An asparagine near the end of a helix on nitrogen regulatory protein P-II offered its backbone to the third heavy-chain loop of an antibody Fv, whose side chains were then varied round by round. None of these antibodies was made or assayed; all structures and binding outcomes were computed.

The target sequence was: MKMITAIIQPHRLETVREALNGLGVSGLTVTEVKGYGRQKGHTEIYRGAEYQIHYTPKVKLEIAVSSAVADDVTDAIRNAAGQNKIGDGKIFVFDLGNAIRIRTGESGEDAL

The starting Fv, numbered sequentially along each chain, was: VH: QITLKESGPTLVKPTQTLTLTCTFSGFSVSTRFTEVSWIRQPPGKALEWLASIFSTNLKINNPSLKSRLTVTKDTSKNQVVLTMTNMDPVDTATYYCARMNPDRPSGSGLDVWGQGTLVTVSS VL: DIQMTQSPSSLSTSVGDRVTITCRASQGIHDDLAWYQQKPGKAPKLLIYAADSLQSGVASRFSGSGSGTDFTFTISSLQPEDVATYFCQQDLSLHWTFGQGTKLEIK

Structure prediction before any mutation:
């Protein structure tokens, strides 16, 4: 089992959701976040002074999947979220030790 | 040089099933991040997207055509196949296959097109 | 679905003139817009992707601009070989839609 965490541009969320729905991915968690990275050091001028913009809006997706489909899901997210530009985001893949469906107590892949 | 070529019947009767094949040269349909699409153009009218198939198992069909469309991939023949059921005279169009550059994510446009094939639907 | 409204539907102008074609999306598409050229009897040719990025091998007189809902395609100095129909396409959604086209002619 894998937990896929994707940090993407906010306007790409719907495209990623369309792709994941087409793959039969039944659930994902969406969190609004702020990112700091290669876009740091962007400078704006206000009243003749320079100010740095430190953070940009991003969306974090969390998707738990079986290991069998994890590569296809990762590829679909990269393809749907990217524009070949700085700030497109990153995908992190974590090993998932267990999953538990709260309603039924099902565990492991049965809970996904 | 990367090329795509559409092949199939040029004349179909109403209610028949159309099957079109897109054959790739200089490029493998199995290449990672590959996206292949079918687009049609009725004479003198706008382009209409029909369906896309990805190097994953992702397949997206135009919802206005409902379940009339099936798109499949034959990696051994380096081909993508479109099947469209219940053909009608309004489906008369030039049918294209095209790909998105696999080195670019989605949103990068269709960079290679086939020459197109005219399919006429009449009695 | 995201509807693309293109204007003008046709345009007749002189060699050397600046040409401007517009495309409007029914909802925000950020910069996920492509422009194609189609000559009679030929398949479309990609000119511009991501609203303002020039496709490899395309002449520099072609350019695009805009974001959100309003987009502009420009030919800086019209050449005889630019007689064609031009289409915009949104590709934010995986359900792609095209503009109706602008037929460009020379006076």
């Amino acid at each position: 089992m894998k937990m896929i965490t994707a940090i993407i541009q906010p306007h790409r969320l719907e495209t990623v959701r369309e792709a994941l729905n087409g793959l039969g991915v039944s659930g994902l968690t969406v969190t609004e976040v702020k990112g700091y990275g290669r876009q740091k050091g962007h400078t704006e001028i206000y009243r003749g002074a320079e100010y740095q913009i430190h953070y940009t809006p991003k969306v974090k997706l969390e998707i738990a999947v079986s290991s069998a489909v994890a590569d296809d899901v990762t590829d679909a997210i990269r393809n749907a979220a990217g524009q070949n530009k700085i700030g497109d985001g990153k995908i992190f893949v974590f090993d998932l030790g267990n999953a538990i469906r709260i309603r039924t107590g099902e565990s492991g892949e049965d809970a996904l | 040089q990367i090329t795509l070529k559409e092949s199939g019947p040029t004349l179909v009767k109403p209610t028949q099933t159309l099957t079109l094949t897109c054959t790739f040269s200089g490029f493998s349909v199995s290449t990672r991040f590959t996206e292949v699409s079918w687009i049609r153009q009725p004479p003198g009218k706008a382009l209409e997207w029909l369906a896309s198939i990805f190097s994953t198992n992702l397949k997206i069909n135009n919802p206005s055509l409902k379940s009339r469309l099936t798109v499949t991939k034959d990696t051994s023949k380096n081909q993508v196949v479109l099947t469209m059921t219940n053909m009608d005279p309004v489906d008369t169009a030039t049918y294209y296959c095209a790909r998105m550059n696999p080195d670019r994510p989605s949103g990068s446009g269709l960079d290679v097109w086939g020459q197109g094939t005219l399919v006429t639907v009449s009695s | 679905d995201i509807q693309m409204t293109q204007s003008p539907s046709s345009l007749s102008t002189s060699v050397g003139d600046r040409v401007t074609i517009t495309c409007r999306a029914s909802q925000g598409i950020h910069d996920d817009l492509a422009w194609y050229q189609q000559k009679p009897g030929k398949a479309p040719k990609l000119l511009i992707y991501a609203a303002d990025s020039l496709q490899s091998g395309v002449a520099s007189r072609f350019s695009g601009s805009g974001s959100g809902t309003d987009f502009t395609f420009t030919i800086s100095s019209l050449q005889p070989e630019d007689v064609a129909t031009y289409f915009c396409q949104q590709d934010l959604s995986l359900h792609w839609t095209f503009g109706q086209g602008t037929k460009l002619e020379i006076k």

Heavy Ser106 hydrogen-bonded to that asparagine, target Asn79. Nearby, heavy Arg32 formed a salt bridge with target Asp75, and heavy Phe33 lay against Asp75 and Arg78. Light Asp31 and Asp32 paired with target Lys85 and Arg12, respectively.

In the first round, heavy serine 108 to threonine came with light aspartate 91 to serine, and predicted engagement of the target intensified. In CDR-H3, threonine, a methyl group larger, rested against target Gln83 where serine had made no lasting contact, and the backbones of heavy Asp103 and Arg104 gained hydrogen bonds to target Arg78. Light position 91 still only grazed target Arg12. Neither change could be credited alone, and both passed into the incumbent, the best design so far.

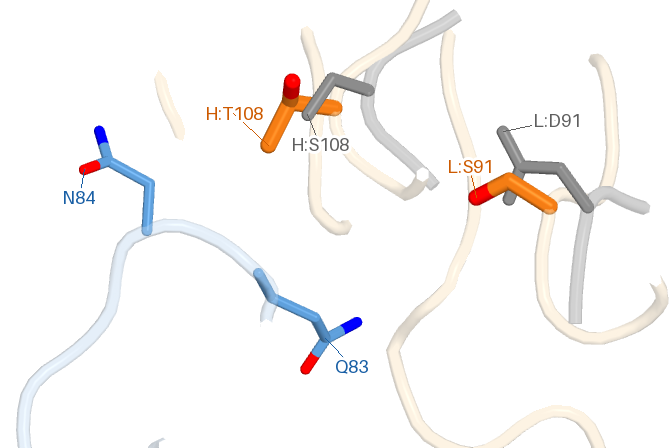
Heavy serine 108 to threonine and light aspartate 91 to serine, with old side chains gray, new ones orange, and target Gln83 and Asn84 blue. Dashes in these pictures mark polar contacts in a single prediction; only those that persist from model to model count as bonds in the text.

With heavy proline 105 to leucine, the Fv was expected to bind much as before. Proline in CDR-H3 had touched target Asn79, Gly82 and Asn84; leucine kept only Gly82. The loop traded backbone hydrogen bonds to target Arg78 for one to Asn84 and packing against Ala80, apparently an even exchange. Proline stayed.

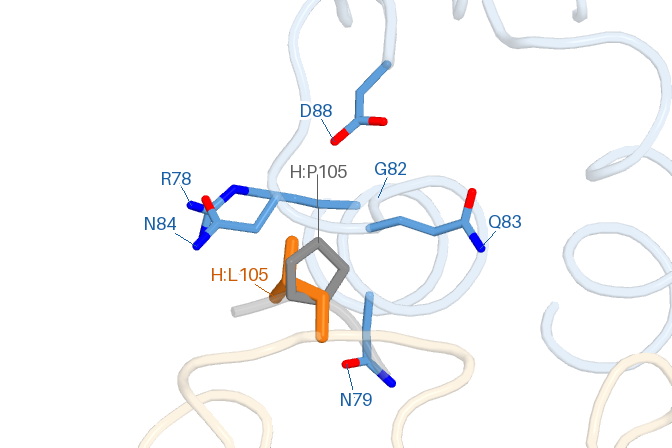
Heavy proline 105 to leucine, with target Arg78, Asn79, Gly82, Gln83 and Asn84.

Heavy serine 106 to asparagine, paired with light aspartate 32 to proline, appeared to impair predicted binding severely. Serine had bonded to target Asn79, and the CDR-L1 aspartate to Arg12 and Gln83, but the variant could not be placed reliably. Proline cannot form a salt bridge and asparagine may have crowded the loop; either could have been responsible. Both were discarded.

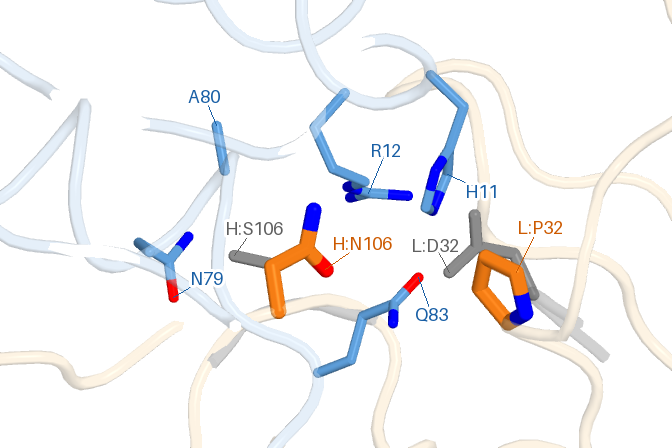
Heavy serine 106 to asparagine and light aspartate 32 to proline, with target Arg12, Asn79 and Gln83.

Applied to the incumbent, light aspartate 31 to leucine was computed to be binding-neutral and was not kept. A salt bridge to target Lys85 and hydrogen bonds to Gln83 gave way to simple packing against the lysine, suggesting that this CDR-L1 charge was dispensable.

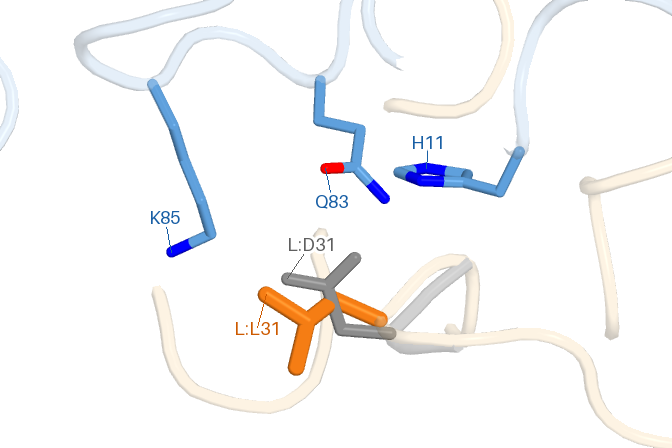
Light aspartate 31 to leucine, with target His11, Gln83 and Lys85.

The variant combining heavy phenylalanine 33 to isoleucine with light serine 53 to tyrosine was predicted to bind far less strongly than the incumbent, which stood. The CDR-H1 ring had covered target Asp75 and Arg78, while the CDR-L2 serine had scarcely reached Lys85. With no dependable model of the complex, the loss of one ring could not be separated from the addition of another.

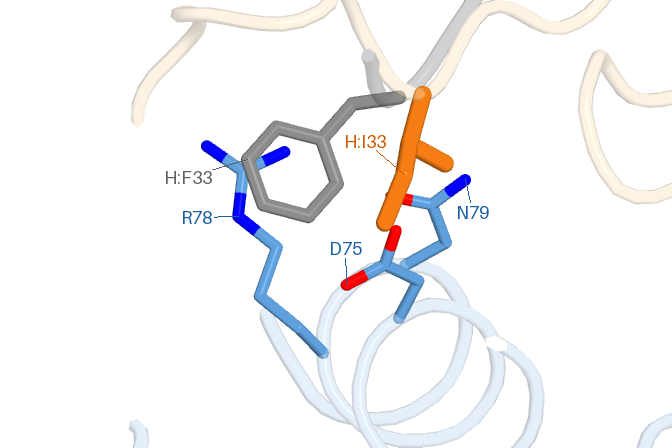
Heavy phenylalanine 33 to isoleucine, overlaid on the earlier pose, with target Asp75, Arg78 and Asn79.

The modelled effect of heavy leucine 58 to phenylalanine with light leucine 92 to tyrosine was strongly detrimental. The CDR-H2 leucine had fitted against target Ala19, Gly22 and Leu23; the CDR-L3 leucine had touched His11 and bonded through its backbone to Thr15. No credible arrangement emerged for the variant, perhaps because one or both rings were too bulky for this helix. Both leucines remained.

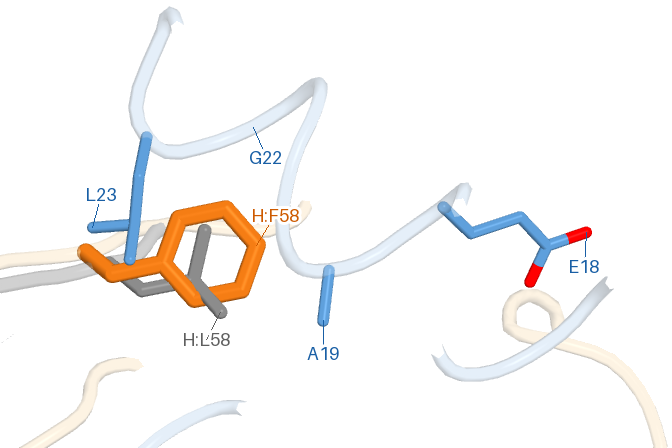
Heavy leucine 58 to phenylalanine, overlaid on the earlier pose, with target Glu18, Ala19, Gly22 and Leu23.

In the next round, heavy arginine 104 to tyrosine left predicted engagement essentially unchanged. Either residue lay against target Asn84, and the loss of a backbone hydrogen bond to Arg78 carried no evident cost. The incumbent kept its arginine.

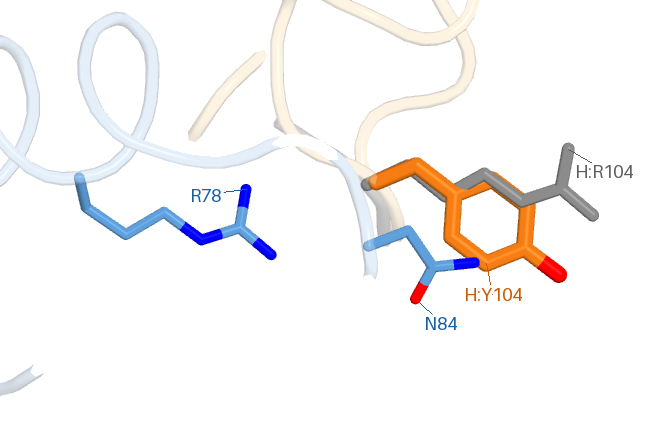
Heavy arginine 104 to tyrosine, with target Arg78 and Asn84.

With heavy phenylalanine 33 to glutamine alone, the Fv was expected to bind far less avidly, and the change was rejected. Its position on the target became uncertain. A flexible amide probably could not replace the broad, flat surface that the ring presented to target Asp75 and Arg78, a reading also consistent with the isoleucine round.

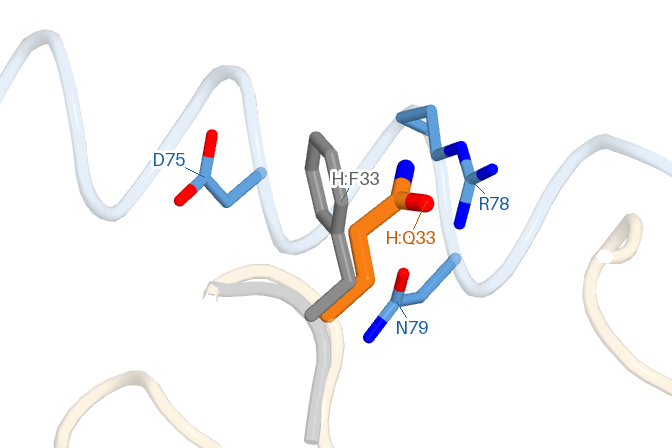
Heavy phenylalanine 33 to glutamine, overlaid on the earlier pose, with target Asp75, Arg78 and Asn79.

Heavy glutamate 35 to arginine appeared to improve computed binding and entered the incumbent. Neither side chain at this CDR-H1 position held a steady contact with the target. Heavy Pro105 shifted from target Asn84 to Arg78, and CDR-H3 lost hydrogen bonds, so the contacts did not explain the gain. Removing a negative charge may have helped indirectly.

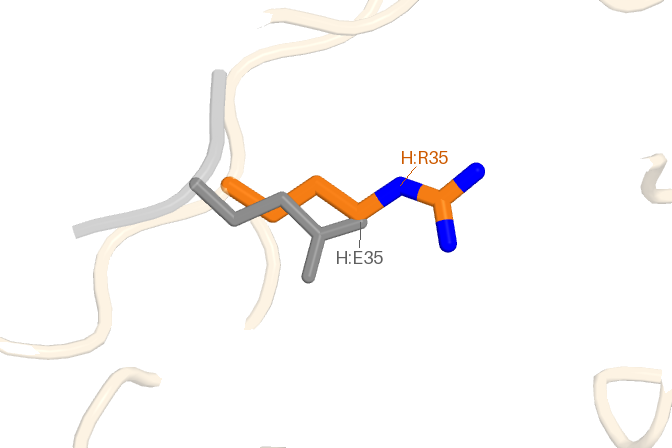
Heavy glutamate 35 to arginine, with no target residue near enough to draw.

Applied to this new incumbent, heavy methionine 100 to tryptophan was predicted to be neutral and was set aside. This CDR-H3 position stayed clear of the target. Elsewhere, heavy Asn57 gained a hydrogen bond to target Asp72, while packing against Asp72 and Asp75 receded.

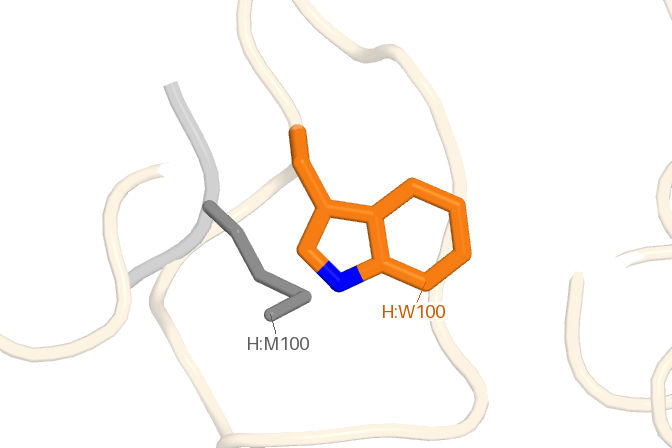
Heavy methionine 100 to tryptophan, with no target residue within drawing range.

The heavy threonine 56 to valine variant was modelled as binding about as strongly as the incumbent. Replacing a hydroxyl with a methyl extended this CDR-H2 residue's contact from target Asp72 to Asp75 as well, while hydrogen bonds elsewhere were both made and broken. The change was not adopted in this round.

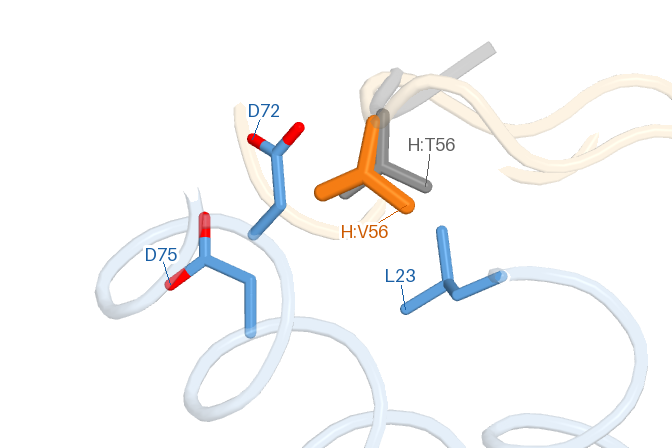
Heavy threonine 56 to valine, with target Leu23, Asp72 and Asp75.

The predicted effect of heavy phenylalanine 54 to tryptophan was favorable, and it was carried forward. From CDR-H2, phenylalanine had reached only target Asn79; the larger indole also covered Ala19, Ala76 and Ala80, spanning two helices. The small alanines plausibly left a shallow nonpolar bed for it. Heavy Arg35 now touched target Asn79 too, though it approached the like charge of Arg78.

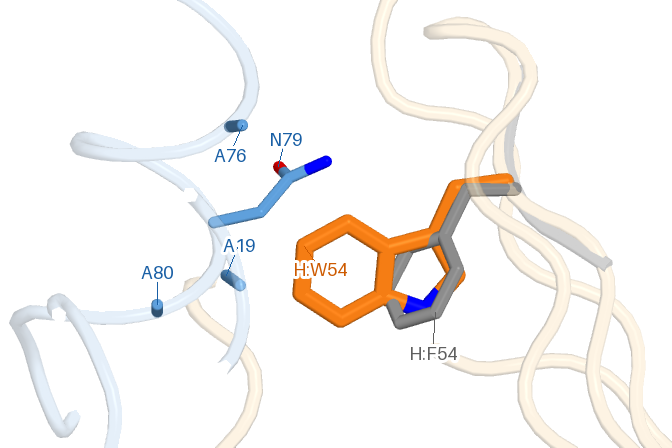
Heavy phenylalanine 54 to tryptophan, with target Ala19, Ala76, Asn79 and Ala80.

After heavy arginine 35 to asparagine and light aspartate 31 to glutamine, computed engagement persisted at about the same level. Asparagine gave up the contact with target Asn79 but avoided the unfavorable charge pairing with Arg78, while glutamine merely brushed target Gln83 and Lys85 in place of the aspartate's bonds. Neither charge seemed essential, but the incumbent stood.

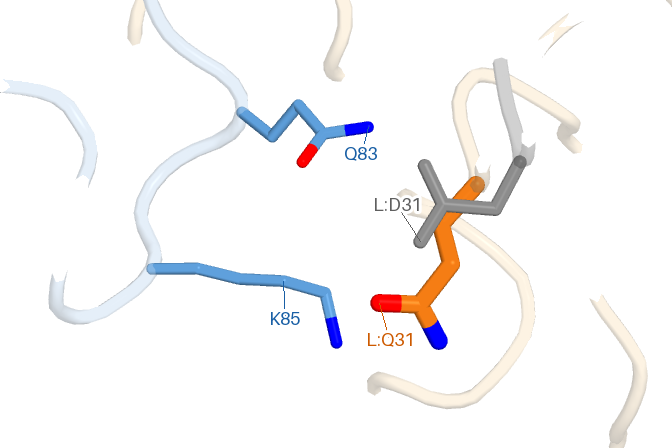
Light aspartate 31 to glutamine, with target Gln83 and Lys85.

With heavy arginine 104 to phenylalanine, the Fv was expected to bind about as before, so arginine stayed. The backbone bond to target Arg78 and the packing against Asn84 both survived. As with tyrosine, a large uncharged side chain seemed to serve equally well.

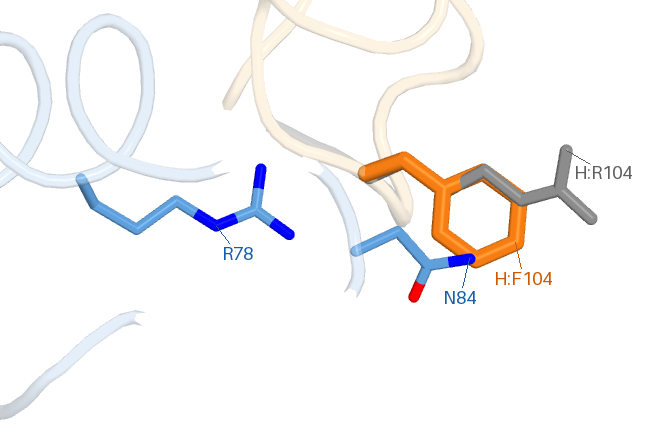
Heavy arginine 104 to phenylalanine, with target Arg78 and Asn84.

Heavy tryptophan 54 to leucine appeared to impair modelled binding and was dropped. Leucine retained target Asn79 but lost Ala19, Ala76 and Ala80, and heavy Phe33 and Arg35 also withdrew from Asn79. Taken with phenylalanine, this suggested that hydrophobicity without the indole's reach was not enough.

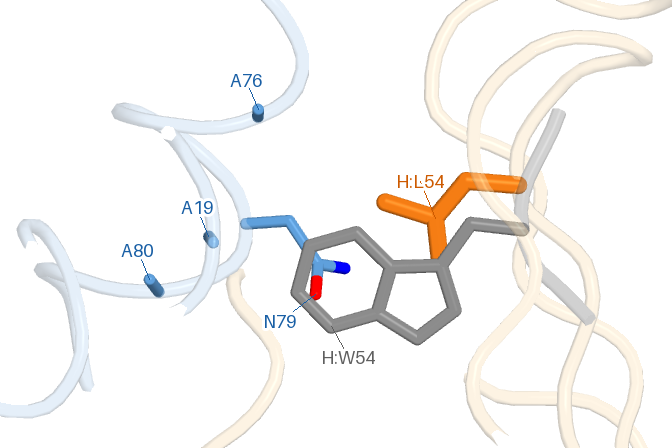
Heavy tryptophan 54 to leucine, with target Ala19, Ala76, Asn79 and Ala80.

Applied together to the incumbent, heavy threonine 56 to valine and heavy proline 105 to glutamate were predicted to favor binding, and both were kept. Each touched less than its predecessor: valine held target Asp75 but lost Asp72 and Ala76, while glutamate left Gly82 and Gln83 and only skimmed Asn84. The benefit may have come from rearrangement, since heavy Arg35 and Arg104 gained hydrogen bonds to target Asn79, and Arg35 was no longer close to target Arg78. Valine alone had been neutral, but in an earlier incumbent, so the credit could not be divided.

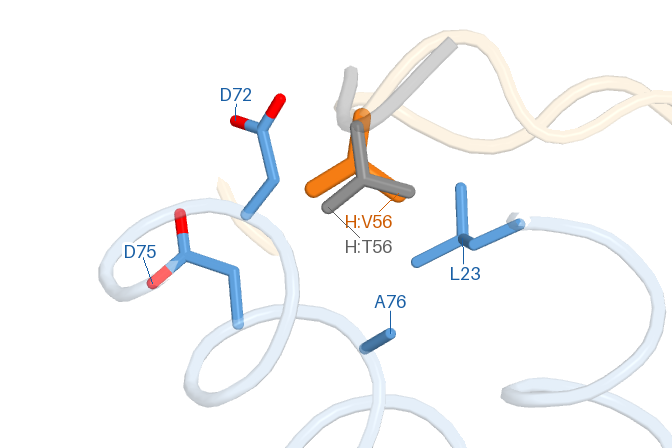
Heavy threonine 56 to valine, with target Leu23, Asp72, Asp75 and Ala76.

That variant was the best overall, with a confidently modelled interface and far better predicted binding than the start. It carried heavy Arg35, Trp54, Val56, Glu105 and Thr108, together with light Ser91.

Its sequence was: VH: QITLKESGPTLVKPTQTLTLTCTFSGFSVSTRFTRVSWIRQPPGKALEWLASIWSVNLKINNPSLKSRLTVTKDTSKNQVVLTMTNMDPVDTATYYCARMNPDRESGTGLDVWGQGTLVTVSS VL: DIQMTQSPSSLSTSVGDRVTITCRASQGIHDDLAWYQQKPGKAPKLLIYAADSLQSGVASRFSGSGSGTDFTFTISSLQPEDVATYFCQQSLSLHWTFGQGTKLEIK

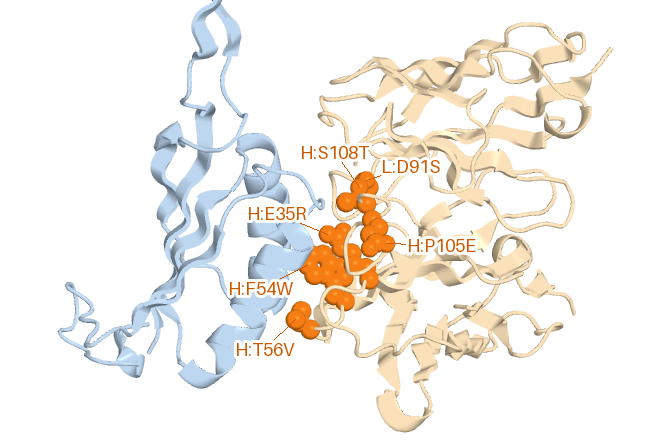
The final complex, with the target pale blue, the Fv pale orange, and side chains that differ from the start as orange spheres.

The predictions favored a binder built around target Asn79: a broad indole at heavy 54 over the neighboring alanines, an aromatic ring at heavy 33 against Asp75 and Arg78, and, in the best design, hydrogen-bond donors at heavy 35 and 104. Around this core, heavy Arg32 and light Asp32 met the opposite charges of target Asp75 and Arg12, and leucines at heavy 58 and light 92 and 94 lined the first helix. Light 31 and heavy 56, 100, 104 and 105 tolerated substitution. The predictions disfavored a smaller side chain at heavy 54, loss of the ring at heavy 33 and glutamate at heavy 35. On the evidence of paired changes only, they also argued against aromatic rings at heavy 58 and light 92, and against asparagine at heavy 106 combined with proline at light 32.